Engineer: The target is a bacterial galectin, possibly a single domain: MTTDINEPIKVKLIVGKGSIKIISLFWNNRVIPVESITYRWTTKKGIYPLFHFAVLSNGSVIEIHFNPVYLQWELDRIHMDG
The starting antibody Fv is: VH: QVQLVQSGAEVKKPGSSVKVSCKASGGTISNLGISWVRQAPGQGLEWMGWIISVYGLTNYAQKFQGRVIITADESSNTAYMELNSLKSEDTAVYYCAKIPSVYDGGELVFEALGFDIWGQGTMVTVSS VL: DIVLTQTPLSLPVSLGDQASISCRSSQSDEKYDYSGLFHWYLQKPGQSPKLLIYKASNRASGVPDRFSGSGSGTDFTLKISRVEAEDLGVYFCSQEYGIRGITFGAGTKLELK

Co-folded model of the target and the binder:
């Protein structure tokens, strides 16, 4: 089951040499812990990339993306069927 | 180098089921993402679904929801695709294919870069 | 869902010809440009498909430089600068849309005149 959300969020993360670790999302006044990044891909908006991540959280897969132009994270959708 | 070796050809009657195996070598099945794609004779490719067993994740194409079950068995290092309620239009070659991945910070991350390694295919014929 | 329309469905050539194969994406999800998830495969007679081009323009390992991919948005092209006998077969375009699905074009058969 997939639920489209399409809302801005905050993301707690650690960025190092060539790596990214997503710690948690903040959405609807709740902290959503992230267990791992399972899948990643890049789409385009004009000439710049949007960075997409599928993250695992408590049996759900959550799609998020980063817009580097506006320095914004969005929660795209939640998959409840792990 | 990872290699994928599939089970042999099968002939099935309508209404029955088939379970095609995909044995991995050069890698552990739990650390692989395995996608299943079929090709009817003289036709194009049709994606059926995938499994990423390290994360306990499966995803099925809408057309096959309710008829397909994709699993992996760590002890035999083998992925399986089971298709139920077979019809004549299910006659096809069934392929398993590997989803590319990298380690990032010691964690395995899968990437949408196409399928880099394919099994040899398994012909399944459905006829009465 | 994304639908891919390949043209032509059959492309007769002589060895040494240039060849061009087109693929158009419906991109039914207009929020994102999935052109970065566009790939090409070659299936030679009697063989499994092999990845040829990934992410629209990147050659997979071992693919000769006579193959090039281009395109953005909804229109993608695979070009072969000089067709060799080993290039004959069926070419499929493919587009992933994140983790939600994968679709393939109907195929273009590259064959001798």
């Amino acid at each position: 089951m997939t639920t489209d959300i399409n809302e801005p969020i905050k993301v707690k993360l650690i960025v190092g040499k060539g790596s990214i670790k997503i710690i948690s999302l903040f959405w609807n006044n709740r902290v959503i812990p992230v267990e791992s990044i399972t899948y990643r891909w890049t789409t385009k908006k004009g000439i710049y990339p949007l960075f997409h991540f599928a993250v695992l959280s408590n049996g759900s897969v959550i799609e998020i993306h980063f817009n580097p132009v506006y320095l914004q994270w969005e929660l795209d959708r939640i998959h409840m069927d792990g | 180098q990872v290699q994928l070796v599939q089970s042999g050809a099968e002939v099935k009657k309508p209404g029955s089921s088939v379970k095609v195996s995909c044995k991995a070598s050069g890698g552990t099945i739990s650390n692989l993402g395995i996608s299943w794609v079929r090709q009817a004779p003289g036709q194009g490719l049709e994606w059926m679904g995938w499994i990423i067993s390290v994360y306990g994740l499966t995803n099925y194409a809408q057309k096959f929801q309710g008829r397909v079950i994709i699993t992996a068995d760590e002890s035999s290092n083998t992925a399986y695709m089971e298709l139920n309620s077979l019809k004549s239009e299910d006659t096809a070659v069934y392929y398993c294919a590997k989803i590319p991945s990298v380690y990032d910070g010691g964690e395995l991350v899968f990437e949408a870069l196409g399928f880099d390694i394919w099994g040899q295919g398994t012909m399944v014929t459905v006829s009465s | 869902d994304i639908v891919l329309t390949q043209t032509p469905l059959s492309l007769p050539v002589s060895l040494g010809d240039q060849a061009s194969i087109s693929c158009r994406s419906s991109q039914s999800d207009e929020k994102y440009d999935y052109s970065g998830l566009f790939h090409w495969y070659l299936q030679k007679p009697g063989q499994s498909p092999k990845l040829l081009i990934y992410k629209a323009s990147n050659r997979a390992s071992g693919v000769p430089d006579r193959f090039s991919g281009s395109g953005s948005g909804t229109d993608f092209t695979l070009k072969i600068s000089r067709v060799e006998a080993e290039d004959l077969g069926v070419y499929f375009c493919s587009q992933e849309y994140g983790i939600r699905g994968i679709t393939f074009g109907a195929g273009t058969k590259l064959e001798l005149k």
Where do they meet?

Analyst: Mainly along the target's S36–K44 strand. Heavy-chain loops surround T38, Y39 and R40, while light-chain loops cover W41, T43 and neighboring strands. Binder residues carry H: or L:, numbered sequentially along each chain; target residues have no prefix. These structures and binding effects, however plausible, are computed rather than measured.

Engineer: H:Y55 rests against S36 and T38. Statement: H:Y55I would impair recognition. True?

Analyst: True, by prediction. Isoleucine touches T38 and L56 but leaves S36, and neighbors lose contact with T38 and Y39. The broad ring probably supports this edge better.

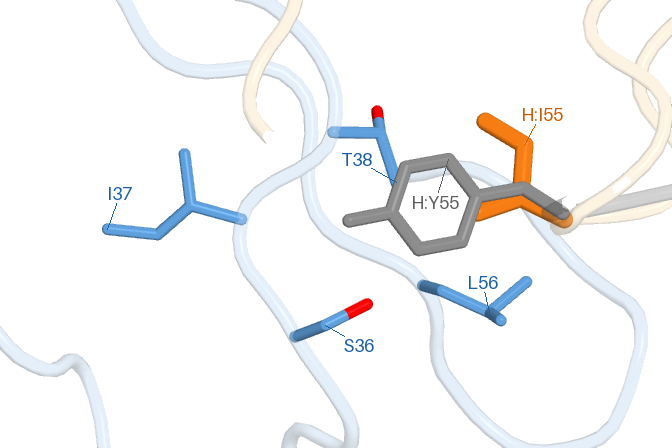
H:Y55I beside S36, I37, T38 and L56, with the old side chain gray, the new orange and target residues blue. Only one of the repeated predictions is pictured each time, with dashes for its possible hydrogen bonds; the text goes by what most predictions agree on, which may be fewer bonds.

Engineer: L:N58 has no steady target contact. Assume L:N58E were introduced. Is binding predicted to drop?

Analyst: No, it's predicted to rise, making this the current lead. Glutamate makes no steady contact either. H:A112 gains a backbone hydrogen bond with R40 while some CDR-L1 contacts disappear, so the effect may be indirect.

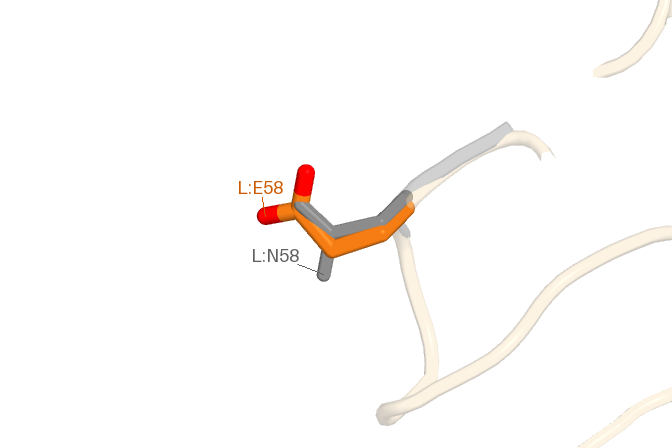
L:N58E, with no target residue close enough to draw.

Engineer: H:L108 grazes I37 and T38. What does H:L108Q do to affinity?

Analyst: It leaves predicted affinity about level, so the lead stands. Glutamine grazes the same residues, suggesting little need for hydrophobicity here.

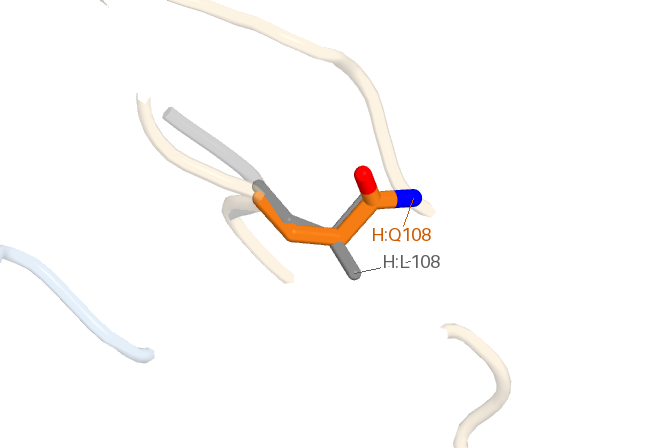
H:L108Q, with no target residue near enough to show.

Engineer: H:T58 just brushes G82. Before I order H:T58H, does it hurt binding?

Analyst: No, it's predicted to help, and joins the lead. Histidine has no steady target contact. Elsewhere, H:D104 hydrogen-bonds to S19 and L:Y32 regains T43, though the connection is unclear.

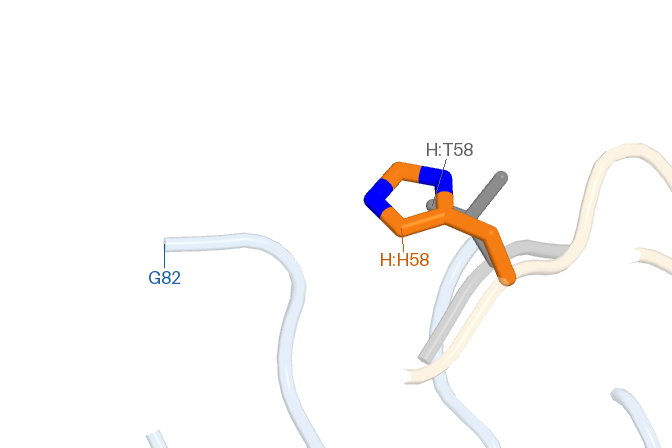
H:T58H near G82.

Engineer: H:V109 lies against I37, Y39 and R40. What is the expected affinity change for H:V109R?

Analyst: A predicted decrease. Arginine hydrogen-bonds to the I20 backbone and keeps I37, but loses Y39 and puts positive charge beside R40. Repulsion and poorer packing probably outweigh the new bond.

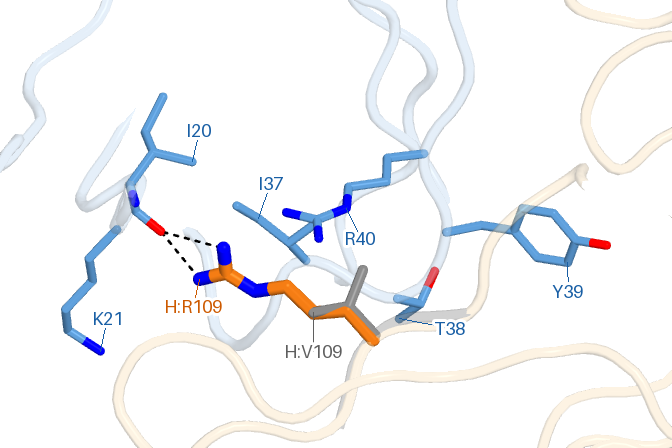
H:V109R among I20, K21 and I37–R40.

Engineer: H:I52 touches Y39, while H:F115 has no steady target contact. Statement: H:I52L+H:F115L would impair recognition. True?

Analyst: Not true; predicted recognition improves, and both enter the lead. H:L52 still meets Y39, H:L115 stays off the target, and H:Y55 gains a hydrogen bond to the I37 backbone. Neither substitution can be credited alone.

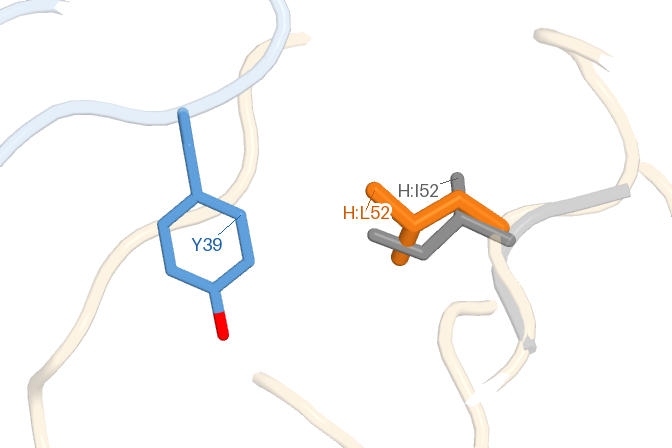
H:I52L beside Y39.

Engineer: H:F110 contacts Y39 and forms backbone hydrogen bonds with T38 and R40. With H:F110L, is binding predicted to drop?

Analyst: Yes, predicted to drop sharply. Leucine keeps those interactions, but H:L52 and H:I99 lose Y39. The phenyl ring may organize the packing around that tyrosine.

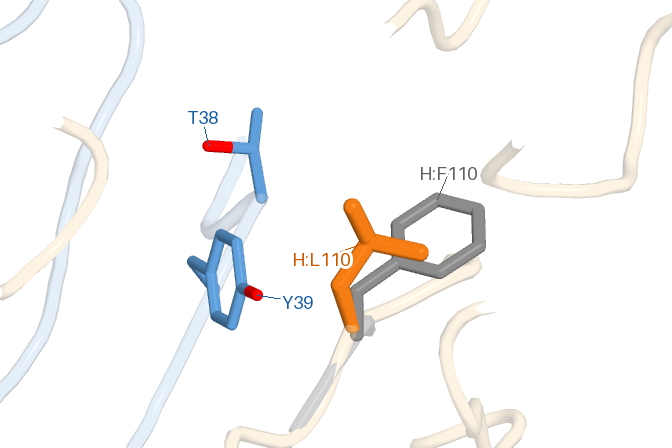
H:F110L with T38 and Y39.

Engineer: H:L57 sits against T38 and V61. What does H:L57F do to affinity?

Analyst: It greatly reduces predicted affinity. Phenylalanine keeps V61 but loses T38, and H:L52 and H:I99 come away from Y39. The ring is probably too bulky here.

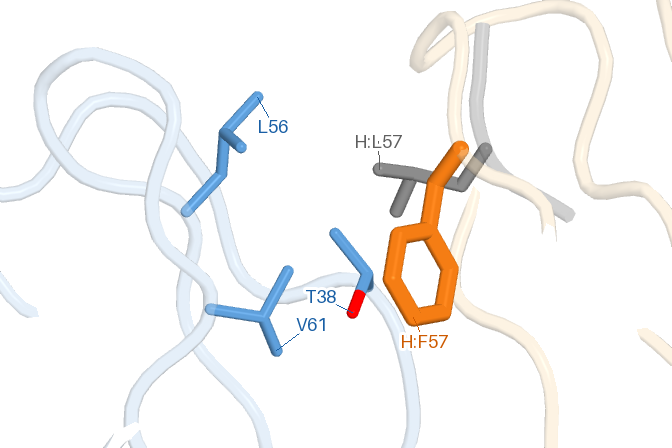
H:L57F near T38, L56 and V61.

Engineer: Back to H:F110, with its backbone pairing and Y39 contact. Before I order H:F110I, does it hurt?

Analyst: Yes, predicted binding suffers badly. No reliable bound arrangement emerges, so the new contacts are unknown. A branched aliphatic chain may be a poor stand-in for the flat ring.

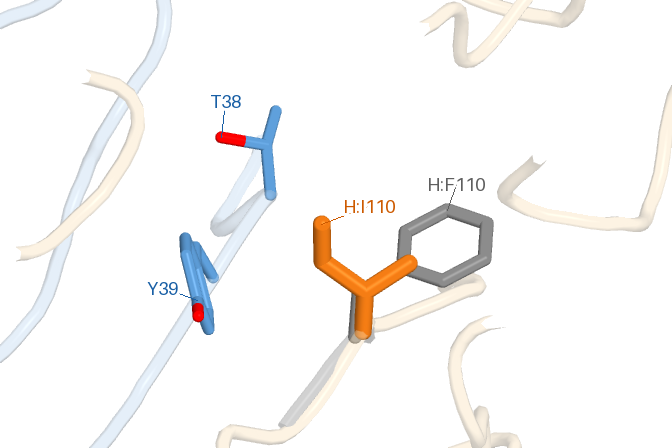
H:F110I alongside T38 and Y39.

Engineer: H:L52 meets Y39, and L:R100 touches H79 and the like-charged R77. What change is expected for H:L52M+L:R100S?

Analyst: A decrease in predicted affinity. Methionine keeps Y39, serine only skims E63 and H79, and L:I99 loses W41. Lost packing may outweigh relief from repulsion, but either substitution could be responsible.

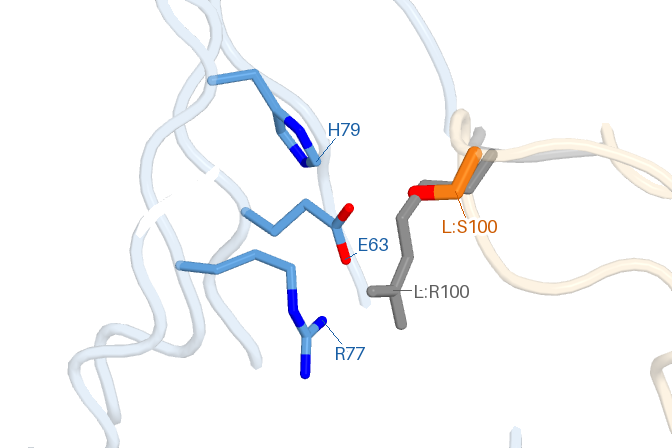
L:R100S near E63, R77 and H79.

Engineer: L:L37 leans on W41. Statement: L:L37M would impair recognition. True?

Analyst: Not true; predicted recognition stays about steady, and the lead is unchanged. Methionine also covers W41, so either hydrophobic chain seems adequate.

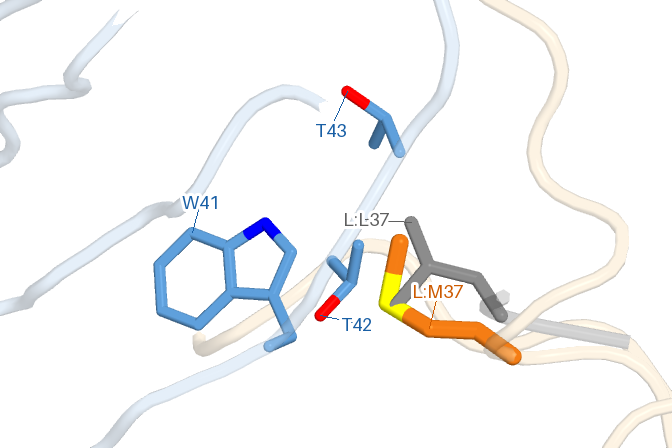
L:L37M with W41, T42 and T43.

Engineer: H:F110 lies along T38–R40, and L:Y34 touches T43. Assume H:F110Y+L:Y34E were introduced. Is binding predicted to drop?

Analyst: Yes, predicted to drop. Tyrosine preserves the backbone bonds and Y39 contact, but glutamate scarcely reaches T43, and H:L57 loses T38. The cost could come from the added hydroxyl, the lost light-chain ring, or both.

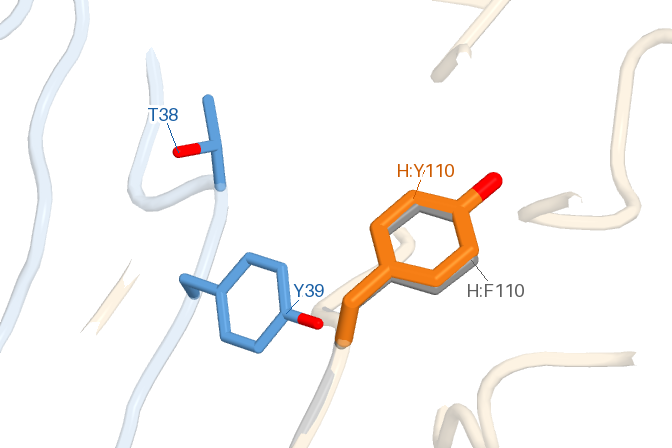
H:F110Y next to T38 and Y39.

Engineer: At that same phenylalanine against Y39, what does H:F110T do to affinity?

Analyst: It reduces predicted affinity steeply. As with leucine, the backbone bonds and Y39 contact survive while H:L52 and H:I99 lose Y39. Backbone pairing apparently cannot make up for the missing ring.

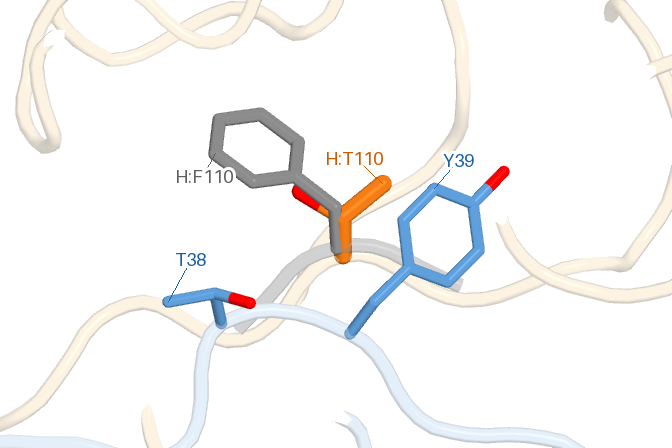
H:F110T against T38 and Y39.

Engineer: H:A112 makes a backbone hydrogen bond with R40. Before H:A112V goes on the order sheet, does it hurt?

Analyst: Yes, modelled binding suffers greatly. Valine keeps the bond and adds contact with Y39 and W41, while H:W50 also reaches Y39. Those gains don't explain the decline, though crowding is plausible.

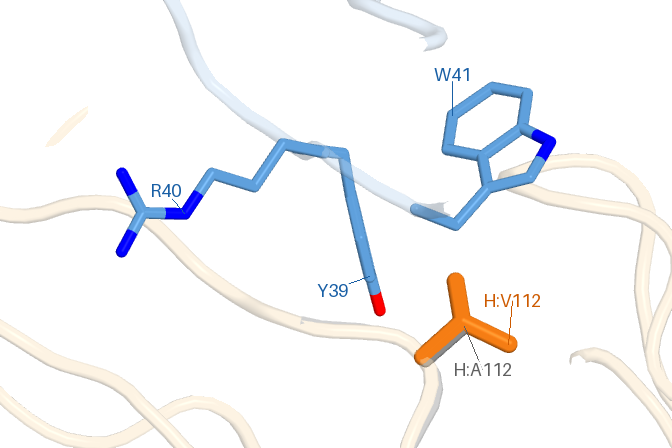
H:A112V beside Y39, R40 and W41.

Engineer: L:D29 has no steady target contact. What is the expected affinity change for L:D29H?

Analyst: A predicted increase, and it is carried into the lead. Histidine makes no steady contact either, but L:Y32 gains T43, H52 and H65, suggesting a better-seated loop. H:I99 loses Y39 here too, so that contact seems dispensable.

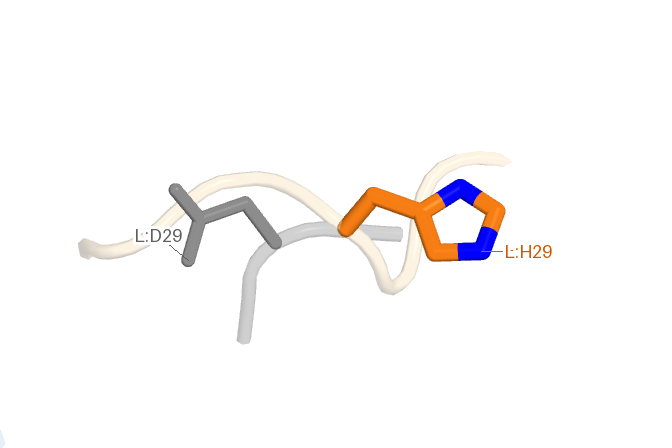
L:D29H, with no target residue within drawing range.

Engineer: L:Y32 nestles among T43, K45, L50, H52 and H65. Statement: L:Y32E would impair recognition. True?

Analyst: True, the prediction is weaker recognition. Glutamate hydrogen-bonds to T43 and H52 and still touches L50, but loses K45 and H65. Polar bonds probably cannot replace the ring's broad coverage.

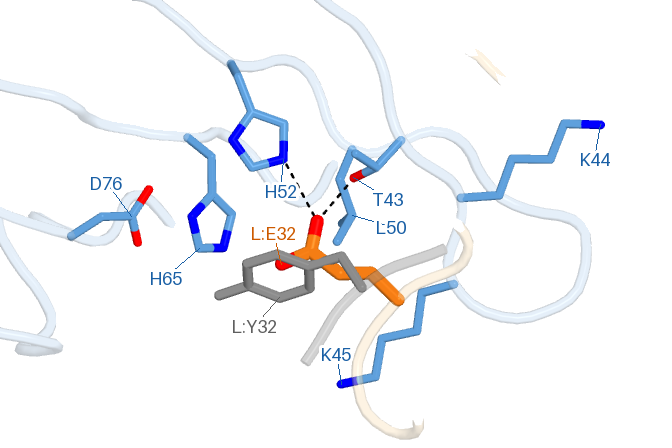
L:Y32E among T43, K45, L50, H52 and H65.

Engineer: L:G98 hardly touches W41. With L:G98N, is binding predicted to drop?

Analyst: Yes, predicted to fall a long way. Asparagine presses against W41, while L:Y32 loses H52 and H65, and L:R100 loses R77. The loop may need glycine's small size or backbone freedom.

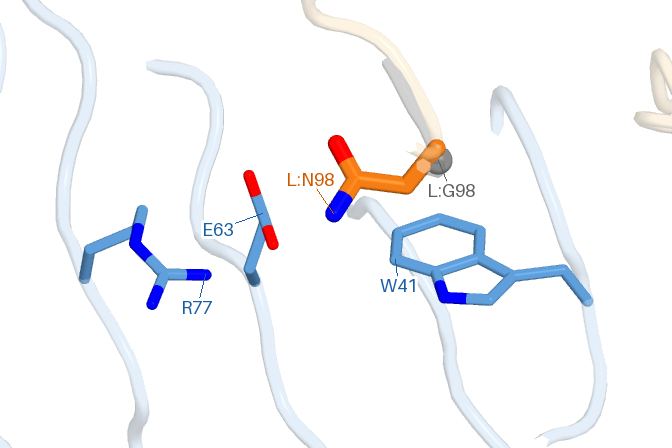
L:G98N near W41, E63 and R77.

Engineer: Which design comes out best overall?

Analyst: The one carrying H:I52L+H:T58H+H:F115L+L:D29H+L:N58E: VH: QVQLVQSGAEVKKPGSSVKVSCKASGGTISNLGISWVRQAPGQGLEWMGWILSVYGLHNYAQKFQGRVIITADESSNTAYMELNSLKSEDTAVYYCAKIPSVYDGGELVFEALGLDIWGQGTMVTVSS VL: DIVLTQTPLSLPVSLGDQASISCRSSQSHEKYDYSGLFHWYLQKPGQSPKLLIYKASERASGVPDRFSGSGSGTDFTLKISRVEAEDLGVYFCSQEYGIRGITFGAGTKLELK

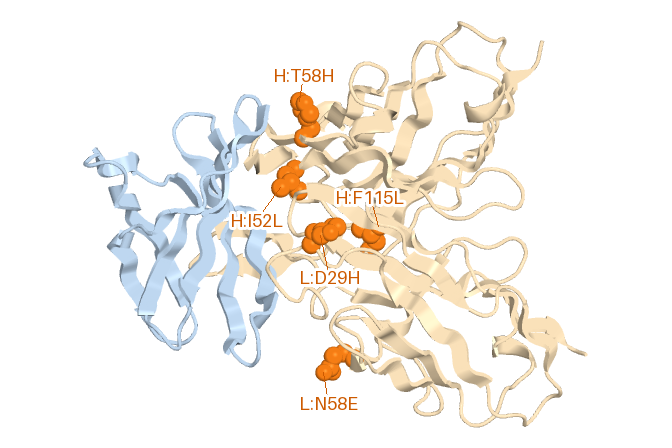
The final complex, with the target pale blue, the binder pale orange and side chains that differ from the start as orange spheres.

Engineer: How does it compare with the start, and what does this target want?

Analyst: It is predicted to bind far better, with a confidently modelled interface. Among the changed residues only H:L52 steadily touches the target, so much of the gain may be indirect.

The predictions favor backbone pairing with T38 and R40 through H:F110, with phenylalanine there and hydrophobic H:L52, H:V109 and L:I99 around Y39. They favor tyrosine at H:55 beside S36, leucine at H:57 against T38 and V61, and tyrosine at L:32 among L50, H52 and H65. Leucine or methionine at L:37 suits W41. Acidic H:D104 and H:E111 pair with R40, and H:E107 with K21, although no design tests those salt bridges.

They disfavor positive charge at H:109, replacing the rings at H:55, H:110 or L:32, and extra bulk at H:57, H:112 or L:98, even when it adds contacts.